# Nanobody mutations against a Chitinivorax ferredoxin

The target is the bacterioferritin-associated ferredoxin of Chitinivorax. Its modelled binding site spans helices and loops, with a hydrophobic patch flanked by acidic and basic residues. All structures and binding outcomes here are computational estimates, and none has been measured.

Target sequence: MSVLIIDRCVCRQRTFAELLQVALEWDGDVDCVMLLTGAGLQCGRCRPWLRQALQQRVPEIVVDLAGQRDATVLVAHFSNPSSTP

Starting nanobody (VHH): QVQLQESGGGLVQAGGSLRLSCAASGRTSSIVMMGWFRQAPGKEREFVAAIKVSSGSTKYVDSVKGRFTISRDNSKNTVYLEMNSLKPEDTAVYYCGALWLGKYGGIDSDGEIYWGQGTQVTVSS

The predicted pose of the binder on its target:
């Protein structure tokens, strides 16, 4: 598996698409979105890609697993339907 | 590891002004944003205003724009809320919140919102 699509903060059950709607009201400010919603805070695993998605105004980030530390952990966290926060 | 202490609440007549303060202590170097929320009896807590530590940029809920001003004293880790033209609808407990993000900012980094105990603002008509 060379590519992972990350489109949500699993620990807070928030999709990047819905967080983008919040961000539109707040000038794309990721910190403001996190303060308002709690996204990216509990476990923090989504936070780097949440920042990127909100800055780039896209509902998902395509991650090349070849360049990632802990690729196995990322796949388990983001791809496993039974993996809840 | 972060403590927030609000002050400045009280009773004021409609049209009046108050200034709230929130002093942060403890592990404050990882605070990235501070803000004010308020909660009236029987209502959910609502966002009022926030200021970003790095840039000083500010955000406000529409109902307070033009009346409230958030600011920060960088040297004291203290944020202020200047409240002018107060209305009875502004009556609430005001809470200071601080967004704290761990040093690494990555997959395993911690993040939390720290809250003060609140200060009562009452606006009489």
């Amino acid at each position: 598996m060379s590519v992972l699509i990350i489109d949500r903060c699993v620990c807070r059950q928030r999709t990047f698409a819905e967080l983008l709607q919040v961000a539109l009201e707040w000038d794309g400010d990721v910190d403001c979105v996190m303060l308002l919603t709690g996204a990216g805070l509990q476990c923090g695993r989504c936070r780097p890609w949440l920042r990127q998605a909100l800055q780039q105004r896209v509902p998902e980030i395509v991650v090349d697993l070849a360049g990632q530390r802990d690729a196995t952990v990322l796949v388990a966290h983001f791809s496993n339907p039974s993996s809840t926060p | 590891q972060v403590q927030l202490q609000e002050s400045g609440g009280g009773l004021v007549q409609a049209g009046g002004s108050l200034r709230l303060s929130c002093a942060a202590s403890g592990r404050t170097s990882s605070i990235v944003m501070m803000g004010w929320f308020r909660q009236a009896p029987g209502k959910e807590r609502e966002f009022v205003a926030a200021i970003k530590v790095s840039s000083g940029s500010t955000k406000y809920v529409d109902s307070v724009k033009g009346r409230f001003t958030i600011s920060r004293d960088n040297s004291k880790n203290t944020v202020y809320l200047e409240m002018n033209s107060l209305k009875p609808e502004d009556t609430a407990v005001y809470y200071c919140g601080a967004l704290w993000l761990g040093k690494y900012g990555g997959i395993d980094s911690d993040g939390e919102i720290y809250w003060g105990q609140g200060t009562q603002v009452t606006v009489s008509s």

Numbering is sequential along each chain, rather than following an antibody scheme, and residues belong to the binder unless marked as the target's. At the start, M33, F37, F47, L99 and I113 cover a surface that includes target W26, M34, L35, L36 and L41. K52 and K59 pair with target aspartates, and D108 with target R45. Each mutant is made from, and compared with, the baseline, meaning the best design so far.

## CDR1 and the hydrophobic patch

M34T changes a CDR1 residue that has no steady contact with the target. The mutant ranks higher and becomes the baseline. T34 makes no steady contact either, so the contacts do not explain the gain, although an indirect effect on neighbouring M33 is possible.

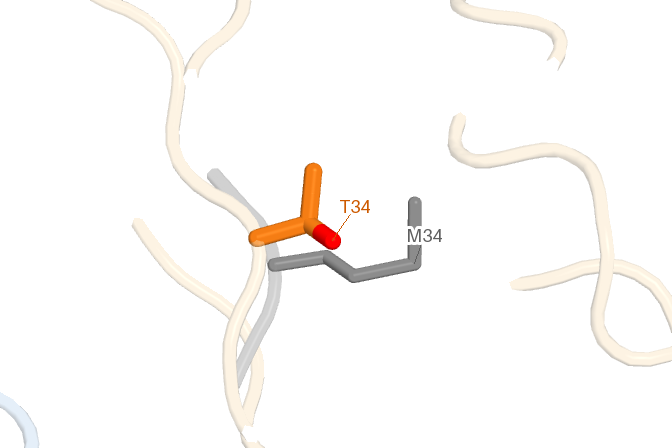
Binder mutation M34T, with no target residue near enough to draw; close-ups show the old side chain in gray, the new one in orange and target residues in blue. Dashes in these pictures mark polar contacts in a single prediction; the discussion ignores those that don't recur across predictions.

The next mutant combines M33P, K52N and L101F. M33 rests on target D31, C32 and L35, K52 in CDR2 forms salt bridges with target D29 and D31, and L101 in CDR3 only grazes target D31, M34, L41, R47 and R51. The combination is predicted to be severely damaging. It cannot be placed reliably on the target. Proline may distort CDR1 and asparagine removes a complementary charge, but their effects are not separated here.

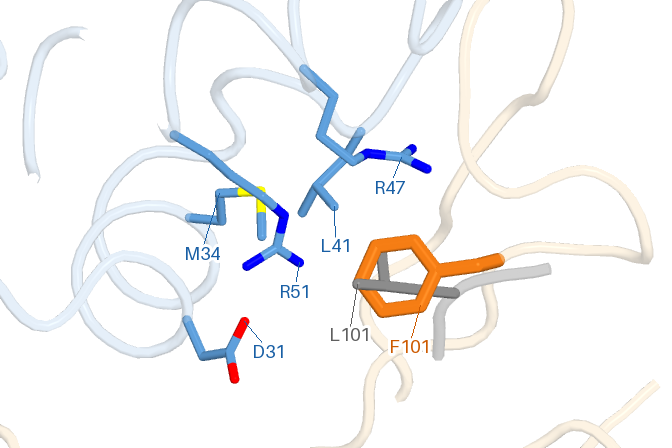
L101F beside target D31, M34, L41, R47 and R51.

In CDR3, G105D alters a glycine with no steady contact, while I113Y replaces a side chain lying against target L35 and L41. The modelled interaction gets much weaker. Y113 keeps both partners and adds a hydrogen bond to the target L35 backbone, and K52 gains packing on target D29. However, K59 loses its salt bridge and packing with that aspartate, and F37 loses target L36. These losses may outweigh the new bond, and either mutation could be responsible.

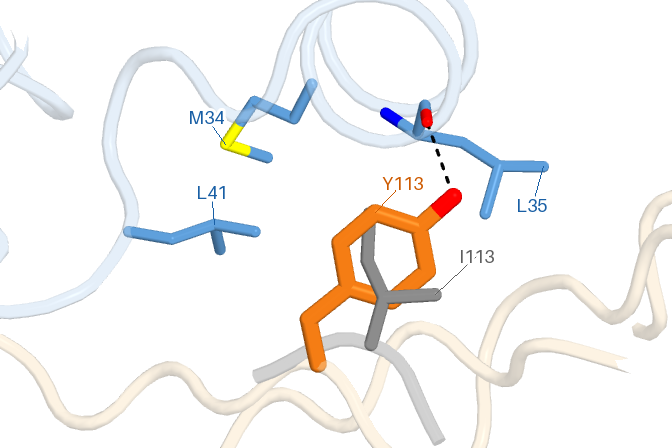
I113Y with target M34, L35 and L41.

K52S, E112W and I113T together replace the lysine paired with target D29 and D31, a glutamate brushing target L41, and the isoleucine on target L35 and L41. This mutant ranks far lower. No dependable pose emerges, plausibly because it gives up both charge pairing and hydrophobic surface, though the bulky tryptophan may also contribute.

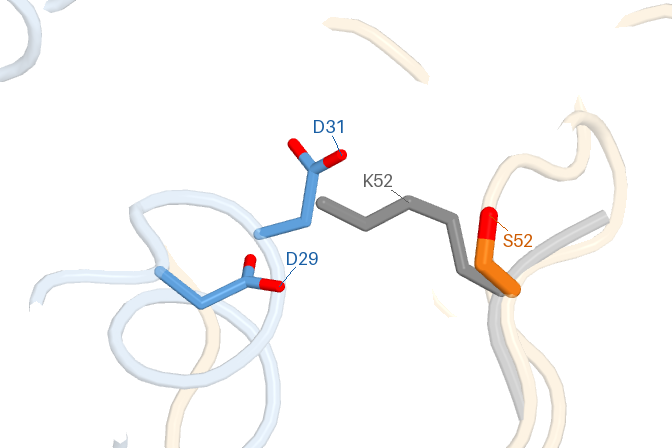
K52S near target D29 and D31, with the mutant laid onto the baseline pose.

## CDR3 and the target arginines

I107N and S109I exchange polar and hydrophobic character at two CDR3 positions. In the baseline, I107 contacts target R45, D70, V73 and L74, and S109 hydrogen-bonds to target R47. The pair is predicted to be tolerated, with about the same rank, and is not carried forward. N107 has no steady contact and D108 loses its salt bridge to target R45, while I109 lies against target R47 and makes a backbone hydrogen bond with it. Either the lost contacts matter little or the new ones compensate.

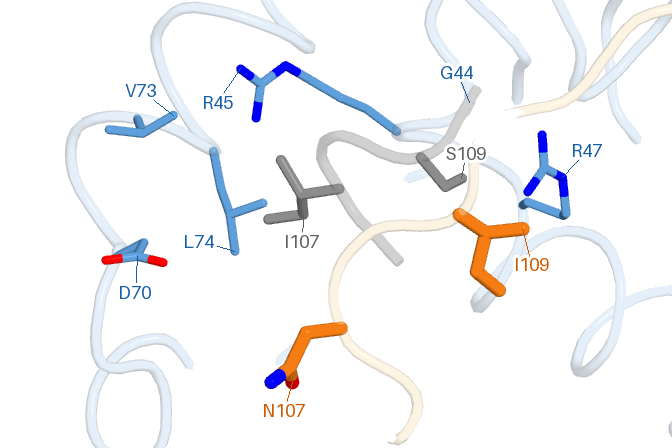
S109I and I107N among target G44, R45, R47, D70, V73 and L74.

S109T alone adds a methyl group to the serine that bonds to target R47. The ranking is essentially unchanged, and the baseline keeps serine. T109 makes a backbone hydrogen bond with that arginine, and packing appears between L101 and target M34 and between D108 and target R47. I107 loses target D70, and D108 its bridge to target R45. This stretch seems able to trade contacts at little cost.

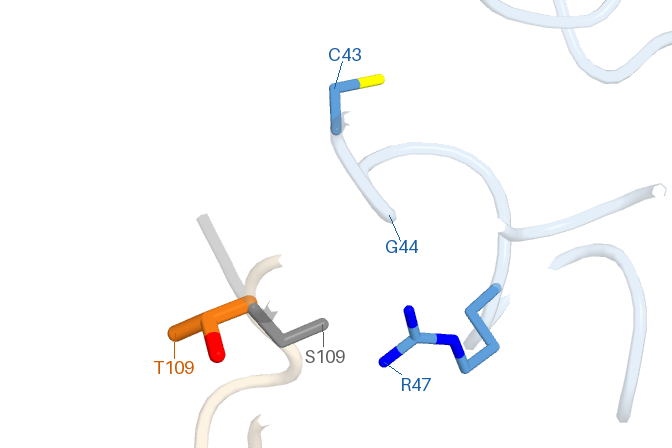
S109T next to target C43, G44 and R47.

L101W puts a large aromatic side chain in place of the leucine that skims the surface around target M34, L41 and R47. The mutant is expected to be a much weaker binder. W101 does pack against all three residues, but S109 loses its hydrogen bond to target R47. The indole may be too bulky to fit without disturbing the loop, so closer contact need not mean a better design.

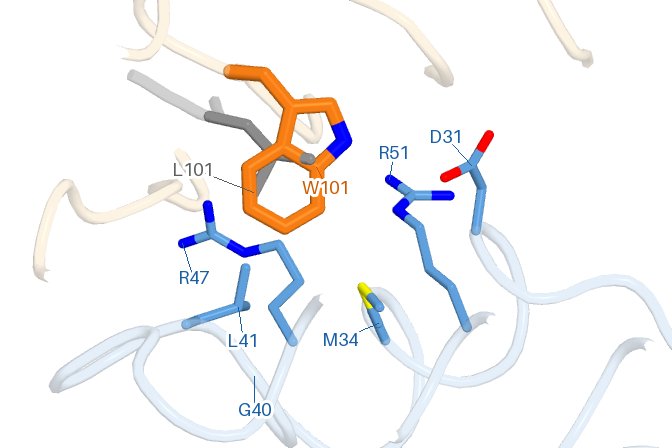
L101W amid target D31, M34, G40, L41, R47 and R51.

D108E lengthens the acidic side chain paired with target R45, and the accompanying E112Y replaces the glutamate at the edge of target L41. The mutant outperforms the baseline in silico, and both mutations are carried forward with M34T. E108 now forms salt bridges with target R47 and R51, whereas Y112 still only brushes target L41. The bond from S109 to target R47 becomes a backbone one, and I107 loses target D70. Glutamate's longer reach is a plausible cause of the gain, but neither mutation is tested alone.

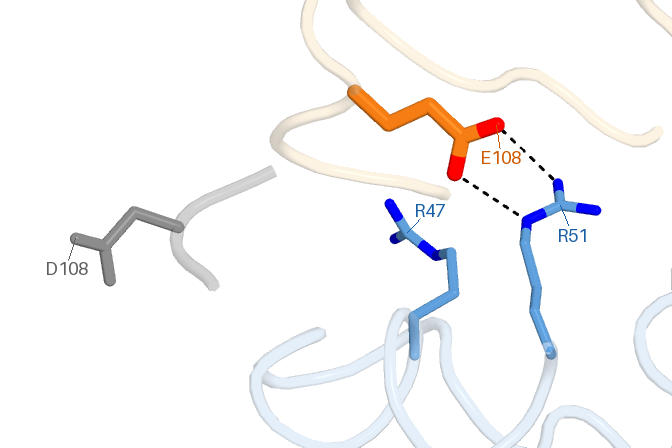
D108E with target R47 and R51, the previous binder being laid onto the new pose.

On this baseline, L101F is tried by itself, again replacing a leucine in only glancing contact with the target. It ranks about the same and is not adopted. F101 settles against target M34, L41 and R47, the same partners as tryptophan, without costing contacts elsewhere. The smaller ring may be easier to accommodate, although the two aromatics are tested on different baselines.

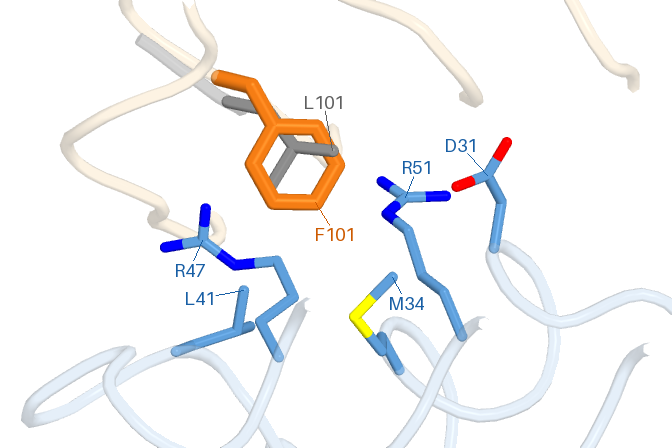
L101F facing target D31, M34, L41, R47 and R51.

## CDR2 and the acidic patch

M33P, K52T and E108D alter the methionine on target D31, C32 and L35, the lysine bridging target D29 and D31, and the glutamate bridging target R47 and R51. Together they underperform in silico by a wide margin. The pose is too uncertain to assign contacts. Since earlier baselines form an interface with D108, the mutations at 33 and 52 are the likelier causes.

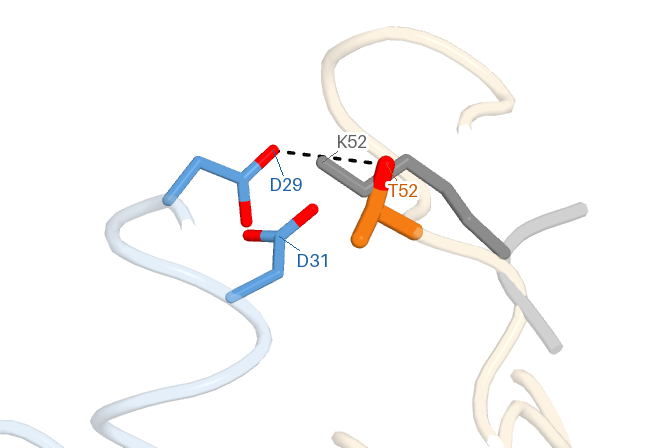
K52T opposite target D29 and D31.

K59E reverses the charge of a CDR2 lysine that lies along target W26, D29 and C32 and forms a salt bridge with the aspartate. It comes with Y112K, at a position in slight contact with target L41. The result is a far lower rank. E59 touches only target D27, while K112 stays as marginal as the tyrosine. Repulsion between E59 and the acidic patch is a likely explanation, though Y112K may share the cost.

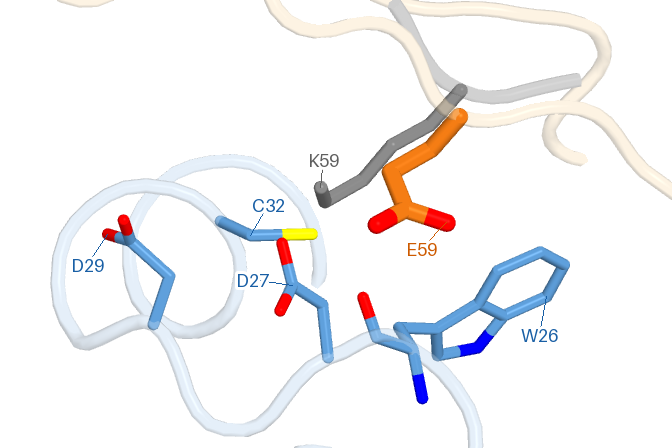
K59E alongside target W26, D27, D29 and C32.

S30G, K52R and L101F change a CDR1 serine with no steady contact, the lysine paired with target D29 and D31, and the loosely placed CDR3 leucine. This mutant is expected to be a stronger binder, and all three mutations enter the baseline. R52 keeps both salt bridges, F101 contacts target M34, L41 and R47, and G30 has no steady partner. Y112 gains target Q42, while L99 loses target M34. Because L101F alone is neutral, the gain probably involves arginine's broader charged group, glycine's flexibility, or an interplay among the three.

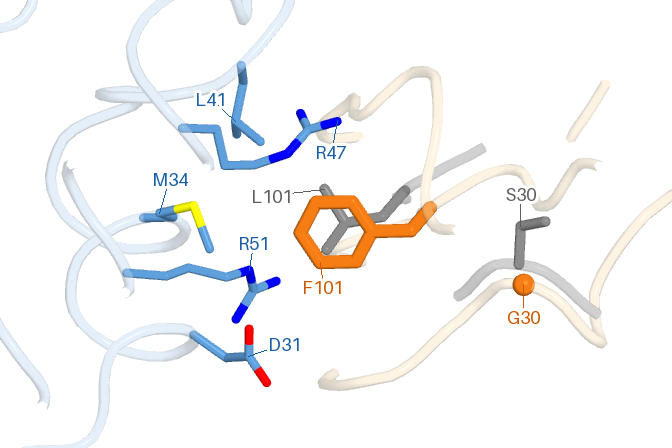
L101F and S30G, shown with target D31, M34, L41, R47 and R51.

## The loops around the central contacts

G102L adds a hydrophobic side chain at a CDR3 position without steady target contact. The modelled interaction is about as strong as before, and the baseline retains glycine. L102 finds no partner, while F37 loses target L36 and Y112 loses target Q42. Those two contacts therefore appear dispensable in this setting.

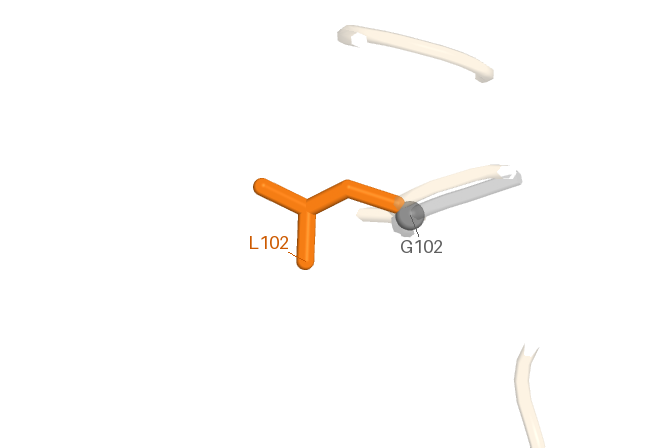
G102L, with no target residue close enough to be drawn.

M33R, G97K and I113K introduce positive charges around target L35. M33 and I113 both press on that leucine, the latter also on target L41, and G97 only just reaches it. The mutations are predicted to be highly damaging. No reliable pose is found, which fits the expected cost of burying charges against a hydrophobic patch, though no single mutation can be blamed.

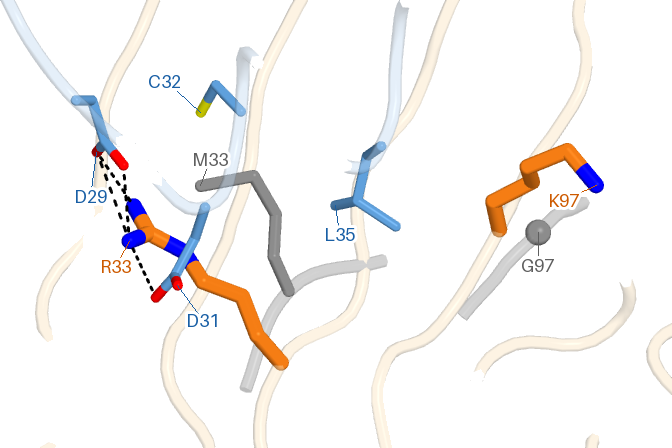
M33R and G97K near target D29, D31, C32 and L35.

M33P and E108D are next combined with D110P. They replace the methionine on target D31, C32 and L35, the glutamate paired with target R47 and R51, and an aspartate that grazes target R47. This mutant ranks far below the baseline. It has no trustworthy pose even with R52 intact. Every mutant containing M33P shares this result, which points to that proline without isolating it, and P110 may also strain CDR3.

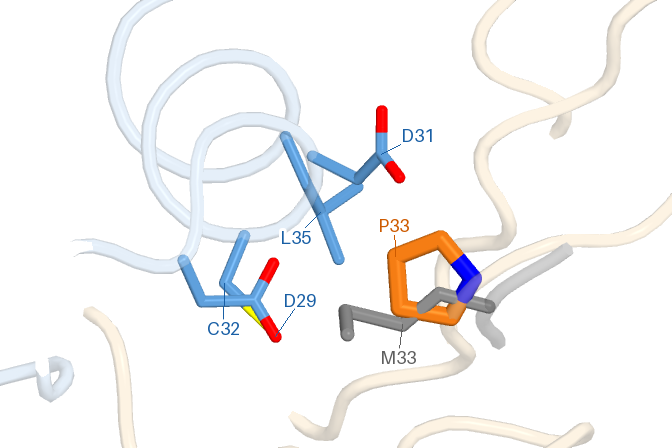
M33P beside target D29, D31, C32 and L35.

V32Y enlarges a CDR1 residue that lightly touches target D31, and K59L removes the charge from the lysine on target W26, D29 and C32. The modelled interaction becomes much weaker. The pose shifts, with Y32 packing against and hydrogen-bonding to target D31, and L59 resting on target W26 and L36. F47 moves from target W26 to L35, M33 loses target D31, and F37 loses target L36. As with K59E, losing the salt bridge to target D29 may be costly, although the tyrosine could also displace the binder.

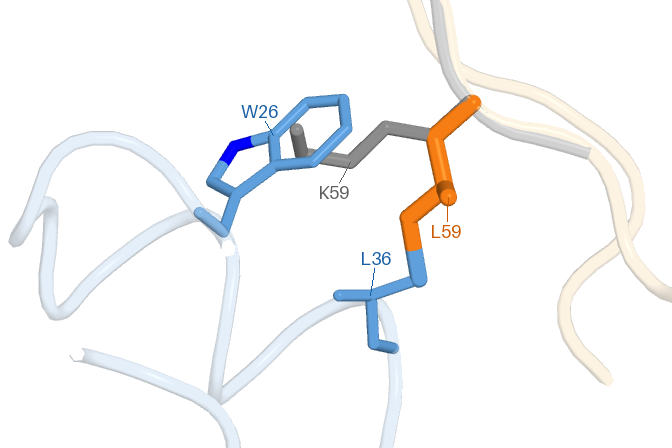
K59L with target W26 and L36, the previous binder being laid onto the new pose.

## The interface as a whole

The best design carries S30G, M34T, K52R, L101F, D108E and E112Y. It ranks far higher than the starting nanobody, and its interface is predicted with confidence.

Its sequence: QVQLQESGGGLVQAGGSLRLSCAASGRTSGIVMTGWFRQAPGKEREFVAAIRVSSGSTKYVDSVKGRFTISRDNSKNTVYLEMNSLKPEDTAVYYCGALWFGKYGGIESDGYIYWGQGTQVTVSS

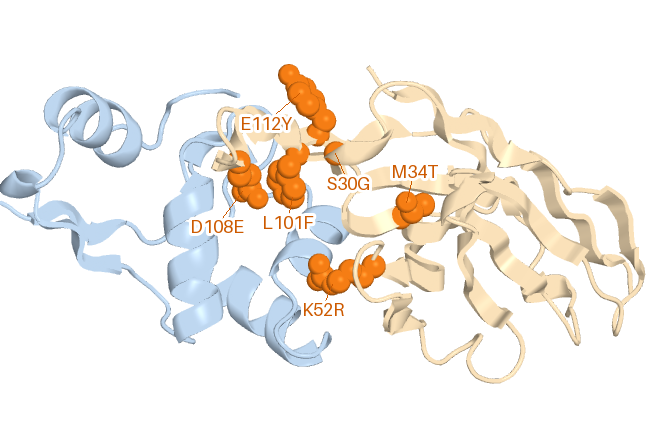
The whole final complex, with the target in pale blue, the binder in pale orange and side chains that differ from the start as orange spheres.

The predictions favor a hydrophobic centre with complementary charges on either side. M33, F37, F47, L99 and I113 cover the patch formed by target W26, C32, L35, L36 and L41, although F37, F47 and L99 are never varied. Position 101 accepts leucine or phenylalanine near target M34.

On the acidic side, the models favor long, positive side chains: arginine or lysine at 52 for target D29 and D31, and lysine at 59 for target D29. On the basic side, the best design uses glutamate at 108 to reach target R47 and R51. Backbone hydrogen bonds link S109 to target R47 and G111 to target Q42, where Y112 also packs. Positions 102, 107 and 109 tolerate the substitutions tried, without predicted benefit.

The predictions argue against tryptophan at 101. On the less direct evidence of combined mutations, they also disfavor proline or arginine at 33, loss of positive charge at 52 or 59, and tyrosine, threonine or lysine at 113. The favored binder keeps nonpolar side chains on the target's leucines and meets each flanking charged patch with the opposite charge.